Engineer: The target is an archaeal phosphoribosyltransferase domain-containing protein: MSSVTHIDLNIKRINRLNYPGERKFMIVHSLDGILEPIRPEKLRYVMQELMSEVKQQHGIQQGDYILGLDSGGIVPGVTASLITKLPLYIAYKAELEIENKLNFYEPGSANPNVFVYNLPIQGRAIIIDDEIRTGRTIENCIMSFEMLEKDINSIVVPVESTKFNARKKVEELGYNLFSYGLHDF

The starting minibinder is: MREYAKILGLPEGISPPRLALIKTAVNPNVSRETFAKFLRKSGVSEKNIEKTLEKYEELVKEKKQ

Backbone model:
Amino acid sequence: MSSVTHIDLNIKRINRLNYPGERKFMIVHSLDGILEPIRPEKLRYVMQELMSEVKQQHGIQQGDYILGLDSGGIVPGVTASLITKLPLYIAYKAELEIENKLNFYEPGSANPNVFVYNLPIQGRAIIIDDEIRTGRTIENCIMSFEMLEKDINSIVVPVESTKFNARKKVEELGYNLFSYGLHDF
Amino acid sequence: MREYAKILGLPEGISPPRLALIKTAVNPNVSRETFAKFLRKSGVSEKNIEKTLEKYEELVKEKKQ
Repeated sequence: MSSVTHIDLNIKRINRLNYPGERKFMIVHSLDGILEPIRPEKLRYVMQELMSEVKQQHGIQQGDYILGLDSGGIVPGVTASLITKLPLYIAYKAELEIENKLNFYEPGSANPNVFVYNLPIQGRAIIIDDEIRTGRTIENCIMSFEMLEKDINSIVVPVESTKFNARKKVEELGYNLFSYGLHDF
Repeated sequence: MREYAKILGLPEGISPPRLALIKTAVNPNVSRETFAKFLRKSGVSEKNIEKTLEKYEELVKEKKQ
């Protein structure tokens, strides 16, 4: 537990303008570069704390890999990959003509279909997004992993809403959620 | 490929999250049994399950080639 040096992520809800998706707002925070620049030391510190907890509670082993979710999970995902030295896969909202793909749906997004290509046959994914609110995107991603019988080490999201019990949903599916900053909206 | 639900003869109005699962499931490494469980959870009638599985197996066979 690292509560002694806990950093405030300055979490806010900001309305979107002219957005065709159903989710008309964005959860913004210190790690996304929207209200303020991303501070490299802050980003590294938060992700180091999260990956240390993953290692302590579940281990990180040969064959594990990072999966960063487009768009908010890319920056934390790259950071986690550099810290752990694990290979990085990125799930993109671009559908490409590549046979070996995993697809899941991001509810509320203007561009909701998310794809990841050429995941390894073996090994465990550490799935990273920047935030979790309803948990629906993560649930959908998990269902696609299970369809392909691929293993998941853990779910890592720096920012967690407590409003919708997403943590409970992830845990009821049999997986562990690691987060850093909490909010209730 | 985005029309797999149509090729499989599944009803119109399938939710987008389930369409993404179907697209993922058209894969040589997904067993007939795993896909059948998905179909039952998706509400496909028992009378249509076997017919859908036959189409699924043909579709997966094509991807092996």

Analyst: None of these binders has been made or assayed, so every structure and binding effect here is a prediction.

Engineer: What do K23R and N27D do to the binder in the first trial?

Analyst: The pair is predicted to be beneficial and becomes the template. In the binder's second helix, K23 formed a salt bridge with target E95, whereas R23 hydrogen-bonds to target N103 and N113. D27 touches target L148, as N27 did. Arginine's extra hydrogen-bond donors may help, but neither mutation is isolated.

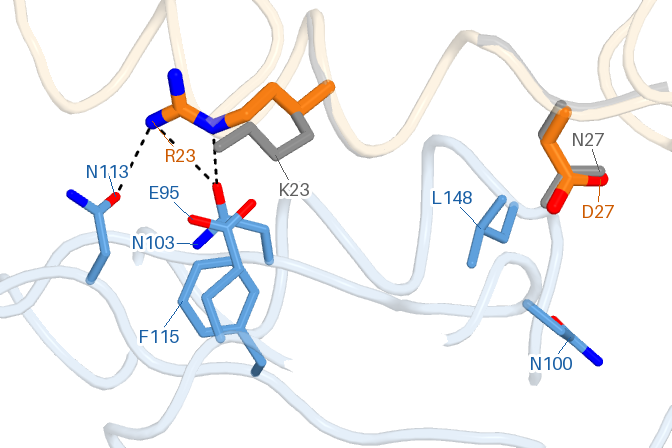
K23R and N27D near target E95, N103, N113 and L148, with old side chains gray, new ones orange and target residues blue. The close-ups each come from a single predicted structure, whose polar contacts are dashed; a bond that most other predictions lack is treated as absent in the text.

Engineer: What about A25R, in the same helix?

Analyst: It is strongly disfavored by the calculation. A25 rested against target M147, and with arginine no reliable binding arrangement emerges. A long, charged side chain probably fits poorly against that nonpolar surface.

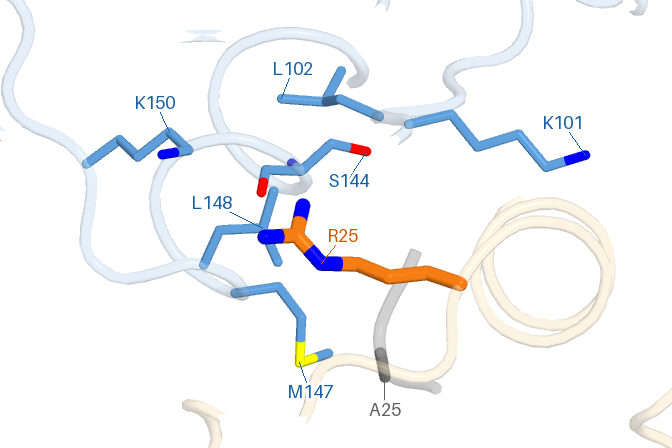
A25R laid onto the earlier design's pose, near target L102, M147 and L148.

Engineer: And D27H?

Analyst: It is predicted to be neutral, so D27 stays. Histidine keeps the contact with target L148 and adds a hydrogen bond to target N100, with no evident payoff.

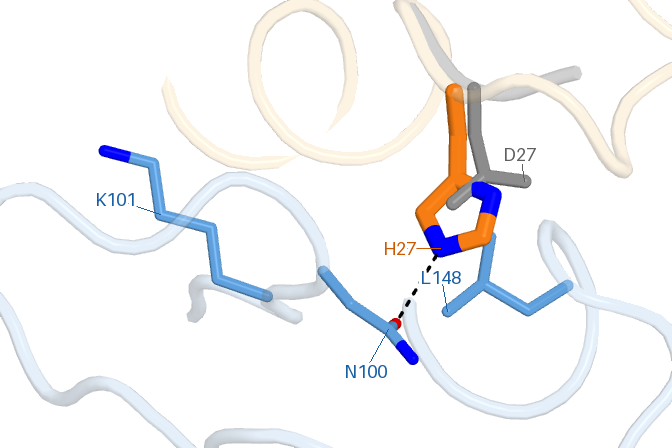
D27H beside target N100, K101 and L148.

Engineer: How does P28Y fare?

Analyst: The modelled interaction gets stronger, and Y28 joins the template. Proline made no lasting contact. Tyrosine lies against target N100, K101, L102, L148 and K150 and hydrogen-bonds to the N100 backbone. Binder D27 leaves L148 and bonds to the backbone of N100 and K101, while binder R23 loses its bond to N103. The ring plausibly helps by covering unused surface.

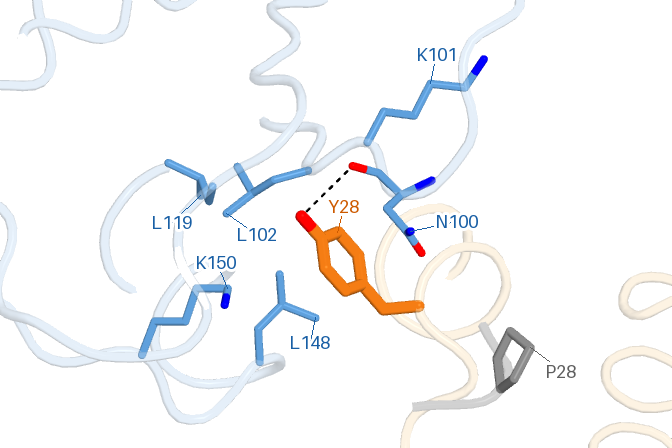
P28Y, with the old binder laid onto the new pose, near target N100, L102, L148 and K150.

Engineer: What happens with R23K and K47E together?

Analyst: That variant underperforms in silico. In this template R23 forms a salt bridge with target E95 and touches target N103 and F115. Lysine keeps the bridge but loses N103, and binder D27 loses its bonds to the target backbone. Position 47, in the fourth helix, has no persistent contact either way, though its charge reversal could contribute.

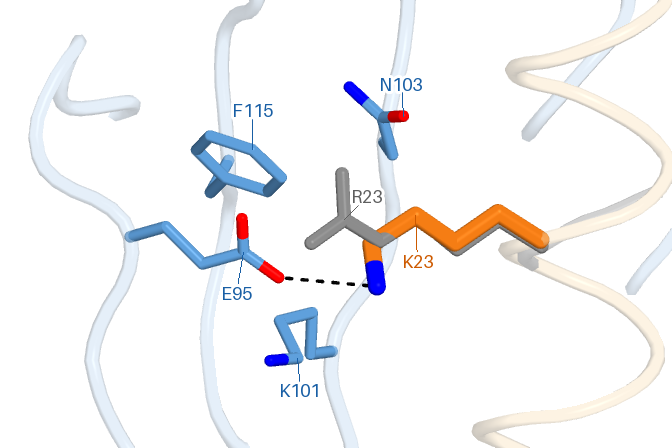
R23K among target E95, K101, N103 and F115.

Engineer: And P16A with Y28R?

Analyst: The calculation heavily disfavors them and cannot place the binder with confidence. Both changes remove a contacting ring: P16 lay against target Y105, and Y28 covered the patch around target L102 and L148. Arginine might also be repelled by target K101 and K150, but either mutation could be responsible.

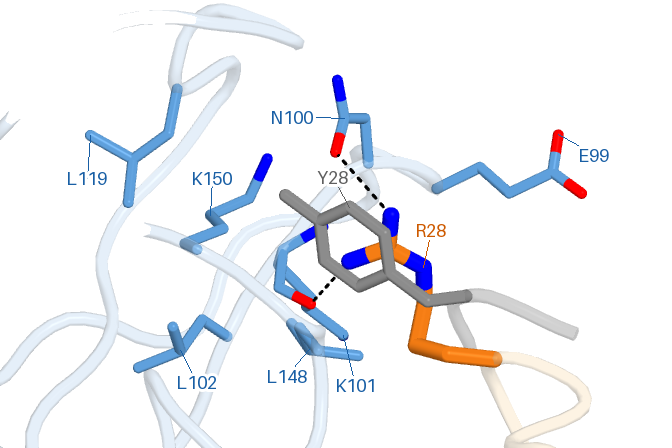
Y28R near target N100, K101, L102, L148 and K150.

Engineer: What does F38N do in the third helix?

Analyst: The modelled interaction hardly changes, and the template keeps F38. Asparagine touches target M147 as phenylalanine did, so the ring seems dispensable. Binder F35 also reaches M147 and binder K41 pairs with target E146, while Y28 loses target K150.

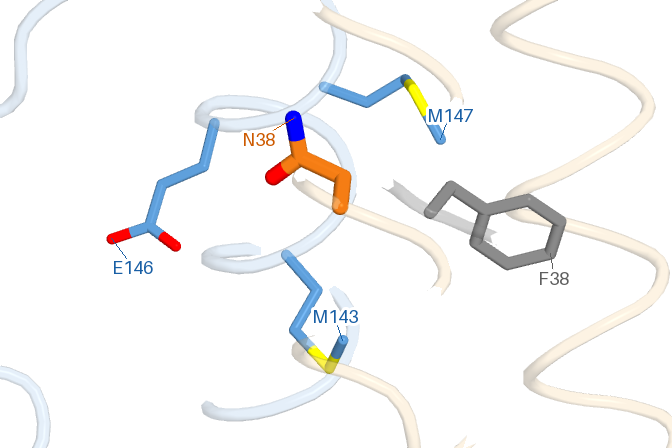
F38N beside target M143, E146 and M147.

Engineer: What about V44F?

Analyst: The prediction is neutral, and the template stands. Neither valine nor phenylalanine at this loop position keeps hold of the target, which may be why the added bulk makes little difference.

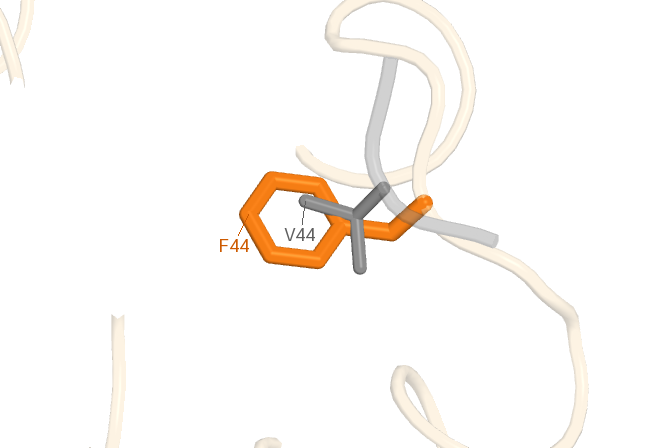
V44F, with no target residue close enough to be drawn.

Engineer: How do D27G and F38I compare with the template?

Analyst: They perform about equally in silico and are not adopted. D27 bonded to the backbone of target N100 and K101, and glycine retains a bond to N100 through its own backbone. I38 takes over the contact with target M147. Both positions appear tolerant.

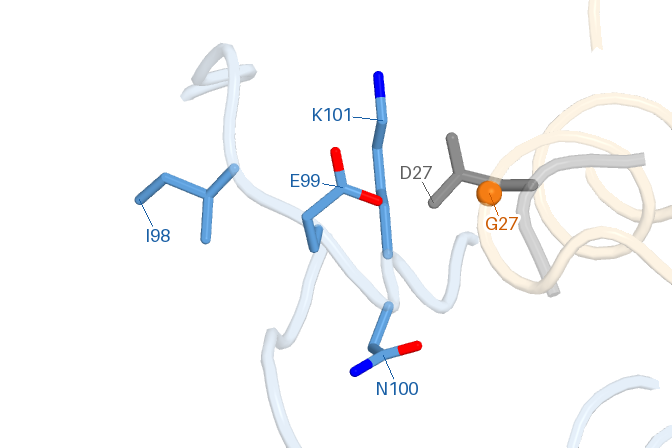
D27G beside target E99, N100 and K101.

Engineer: And V30I, in the loop after the second helix?

Analyst: It is neither favored nor disfavored by the calculation, so V30 remains. The contact moves from target M147 to L148, while binder T24 and F35 pick up M147. This looks like an even exchange of nonpolar contacts.

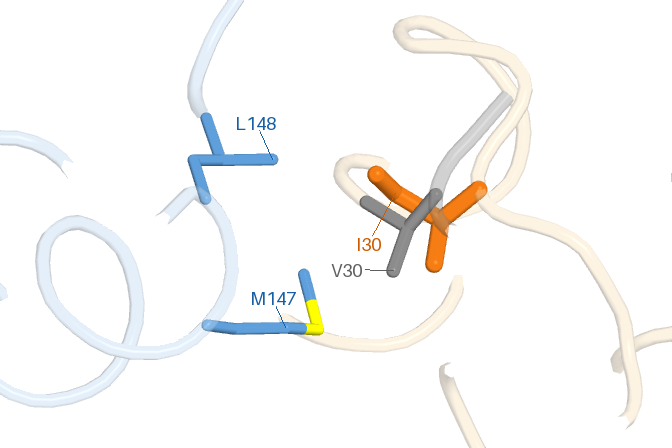
V30I next to target M147 and L148.

Engineer: What comes of P16I with T34I?

Analyst: The modelled interaction gets much weaker. I16 still touches target Y105, but the binder settles differently. T34, in the third helix, hydrogen-bonded to target E149, and isoleucine, lacking a hydroxyl, loses that contact. The lost bond or the loss of proline's rigidity could each matter.

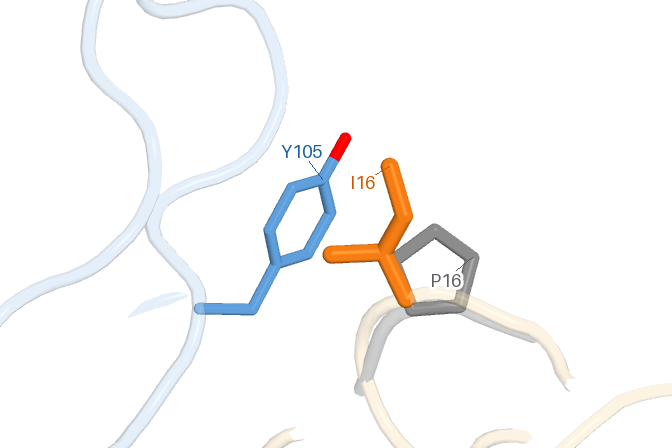
P16I against target Y105.

Engineer: How about L21M?

Analyst: It is predicted to be neutral, leaving L21 in place. Leucine meets target M143, S144 and M147, and methionine keeps M143 and M147. A flexible nonpolar side chain of similar size apparently serves as well.

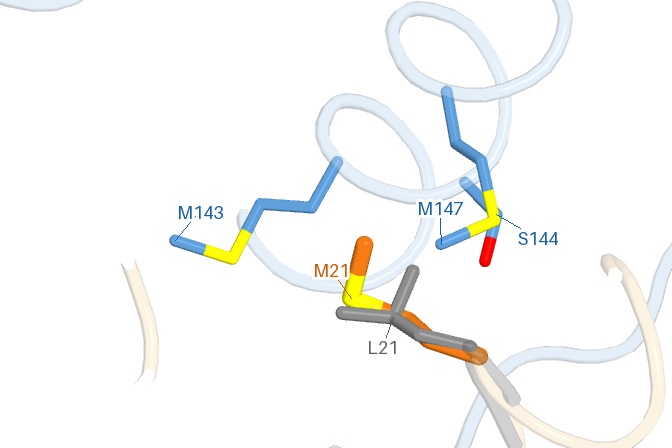
L21M facing target M143, S144 and M147.

Engineer: And A20S with F38Y?

Analyst: Together they are predicted to be highly deleterious. S20 keeps alanine's contacts with target N103 and F104 and adds a hydrogen bond to N103, while Y38 still touches target M147. Binder D27 loses its bonds to the target backbone. Either new hydroxyl may be costly to bury, but the contacts do not explain so large a drop.

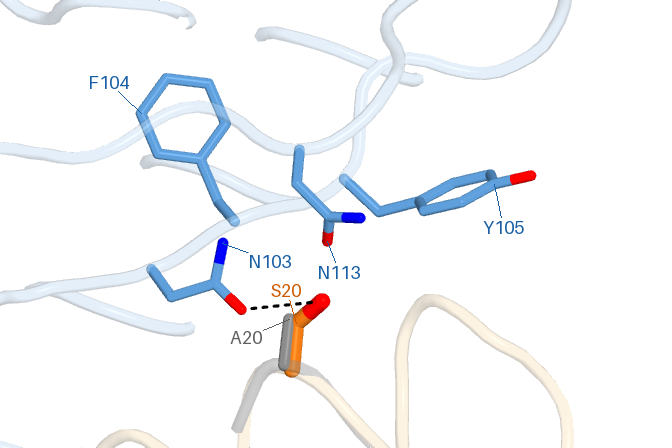
A20S near target N103, F104 and Y105.

Engineer: What does Y28W do?

Analyst: The modelled interaction holds steady, and Y28 is kept. Tryptophan retains target N100, L148 and K150, loses L102 and adds a bond to the K101 backbone. This site seems to accept either large aromatic ring.

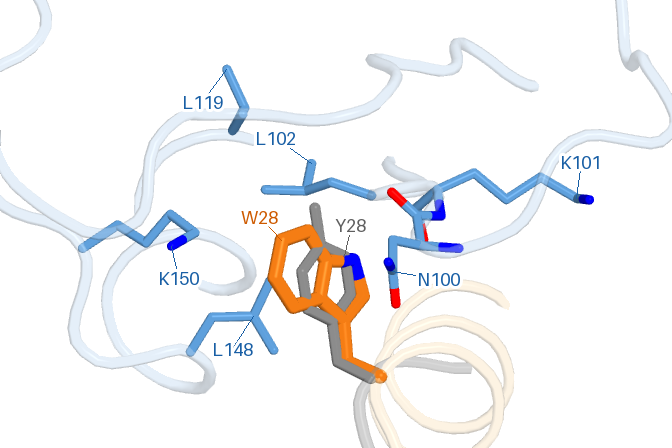
Y28W among target N100, K101, L102, L148 and K150.

Engineer: And L21W?

Analyst: It underperforms badly in silico. Tryptophan touches target M143 and M147 but not S144, and binder D27 loses its bonds to the target backbone. Methionine also gave up S144 without penalty, so the likelier cause is a bulky, rigid ring disturbing how the helix sits.

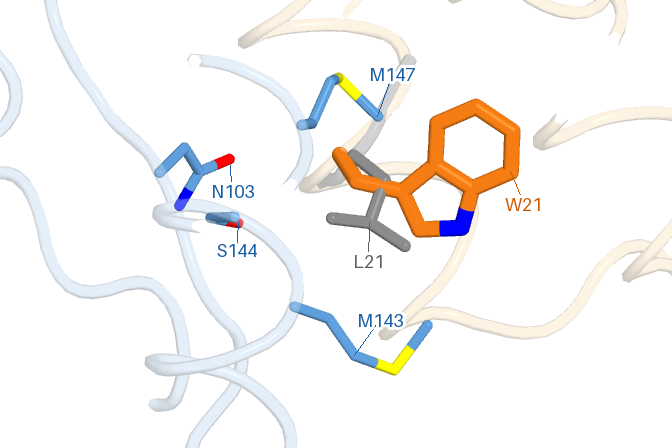
L21W near target N103, M143, S144 and M147.

Engineer: What happens when F38N and V44F are combined?

Analyst: The combination is favored by the calculation and becomes the template. Where F38 only touched target M147, N38 also hydrogen-bonds to its backbone and reaches target E149. F44 now meets target M143, and binder R2 gains a salt bridge with target E146 and a bond to the L173 backbone. Each mutation was neutral alone, so they appear to cooperate, perhaps because the smaller residue at 38 lets the new ring approach the target.

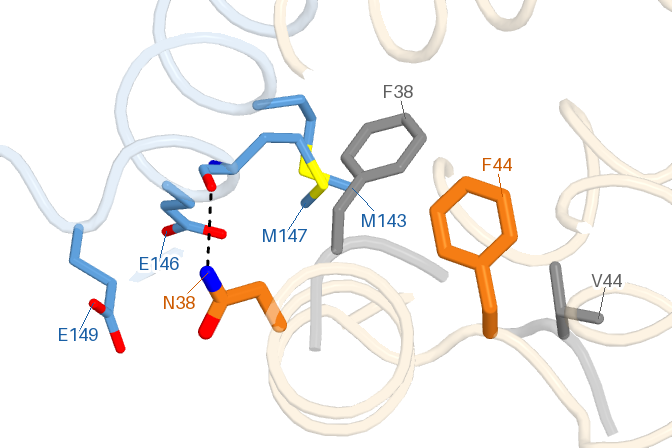
F38N and V44F, with the old binder laid onto the new pose, near target M143, E146, M147 and E149.

Engineer: Which design comes out best overall?

Analyst: That one, carrying K23R, N27D, P28Y, F38N and V44F. It far outperforms the start in silico, with a confidently modelled interface. Its sequence is: MREYAKILGLPEGISPPRLALIRTAVDYNVSRETFAKNLRKSGFSEKNIEKTLEKYEELVKEKKQ

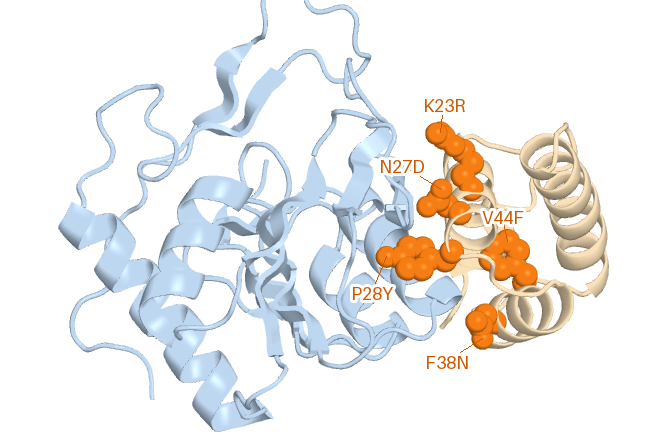
The final complex, with the target pale blue, the binder pale orange and side chains that differ from the start as orange spheres.

Engineer: So what does this target want from a binder?

Analyst: The predictions favor a helix lying between the target's L102 to Y105 strand and its M143 to L148 helical face. On the binder, that means a medium-sized nonpolar residue at 21, a large aromatic at 28, and T24 bonding to the target N103 backbone. R23, reaching target E95 and N103, looks preferable to lysine, though it never changed alone. Position 27 is permissive. Beyond that helix, N38 and F44 are favored as a pair, extending coverage of target M143 and M147, with binder R2 and K37 pairing with target E146 and E149.

The predictions argue against tryptophan at 21 and arginine at 25, where alanine suits. Keeping P16, A20 and T34 is prudent, although their replacements were disfavored only alongside other mutations. An extra hydrogen bond does not by itself guarantee stronger predicted binding.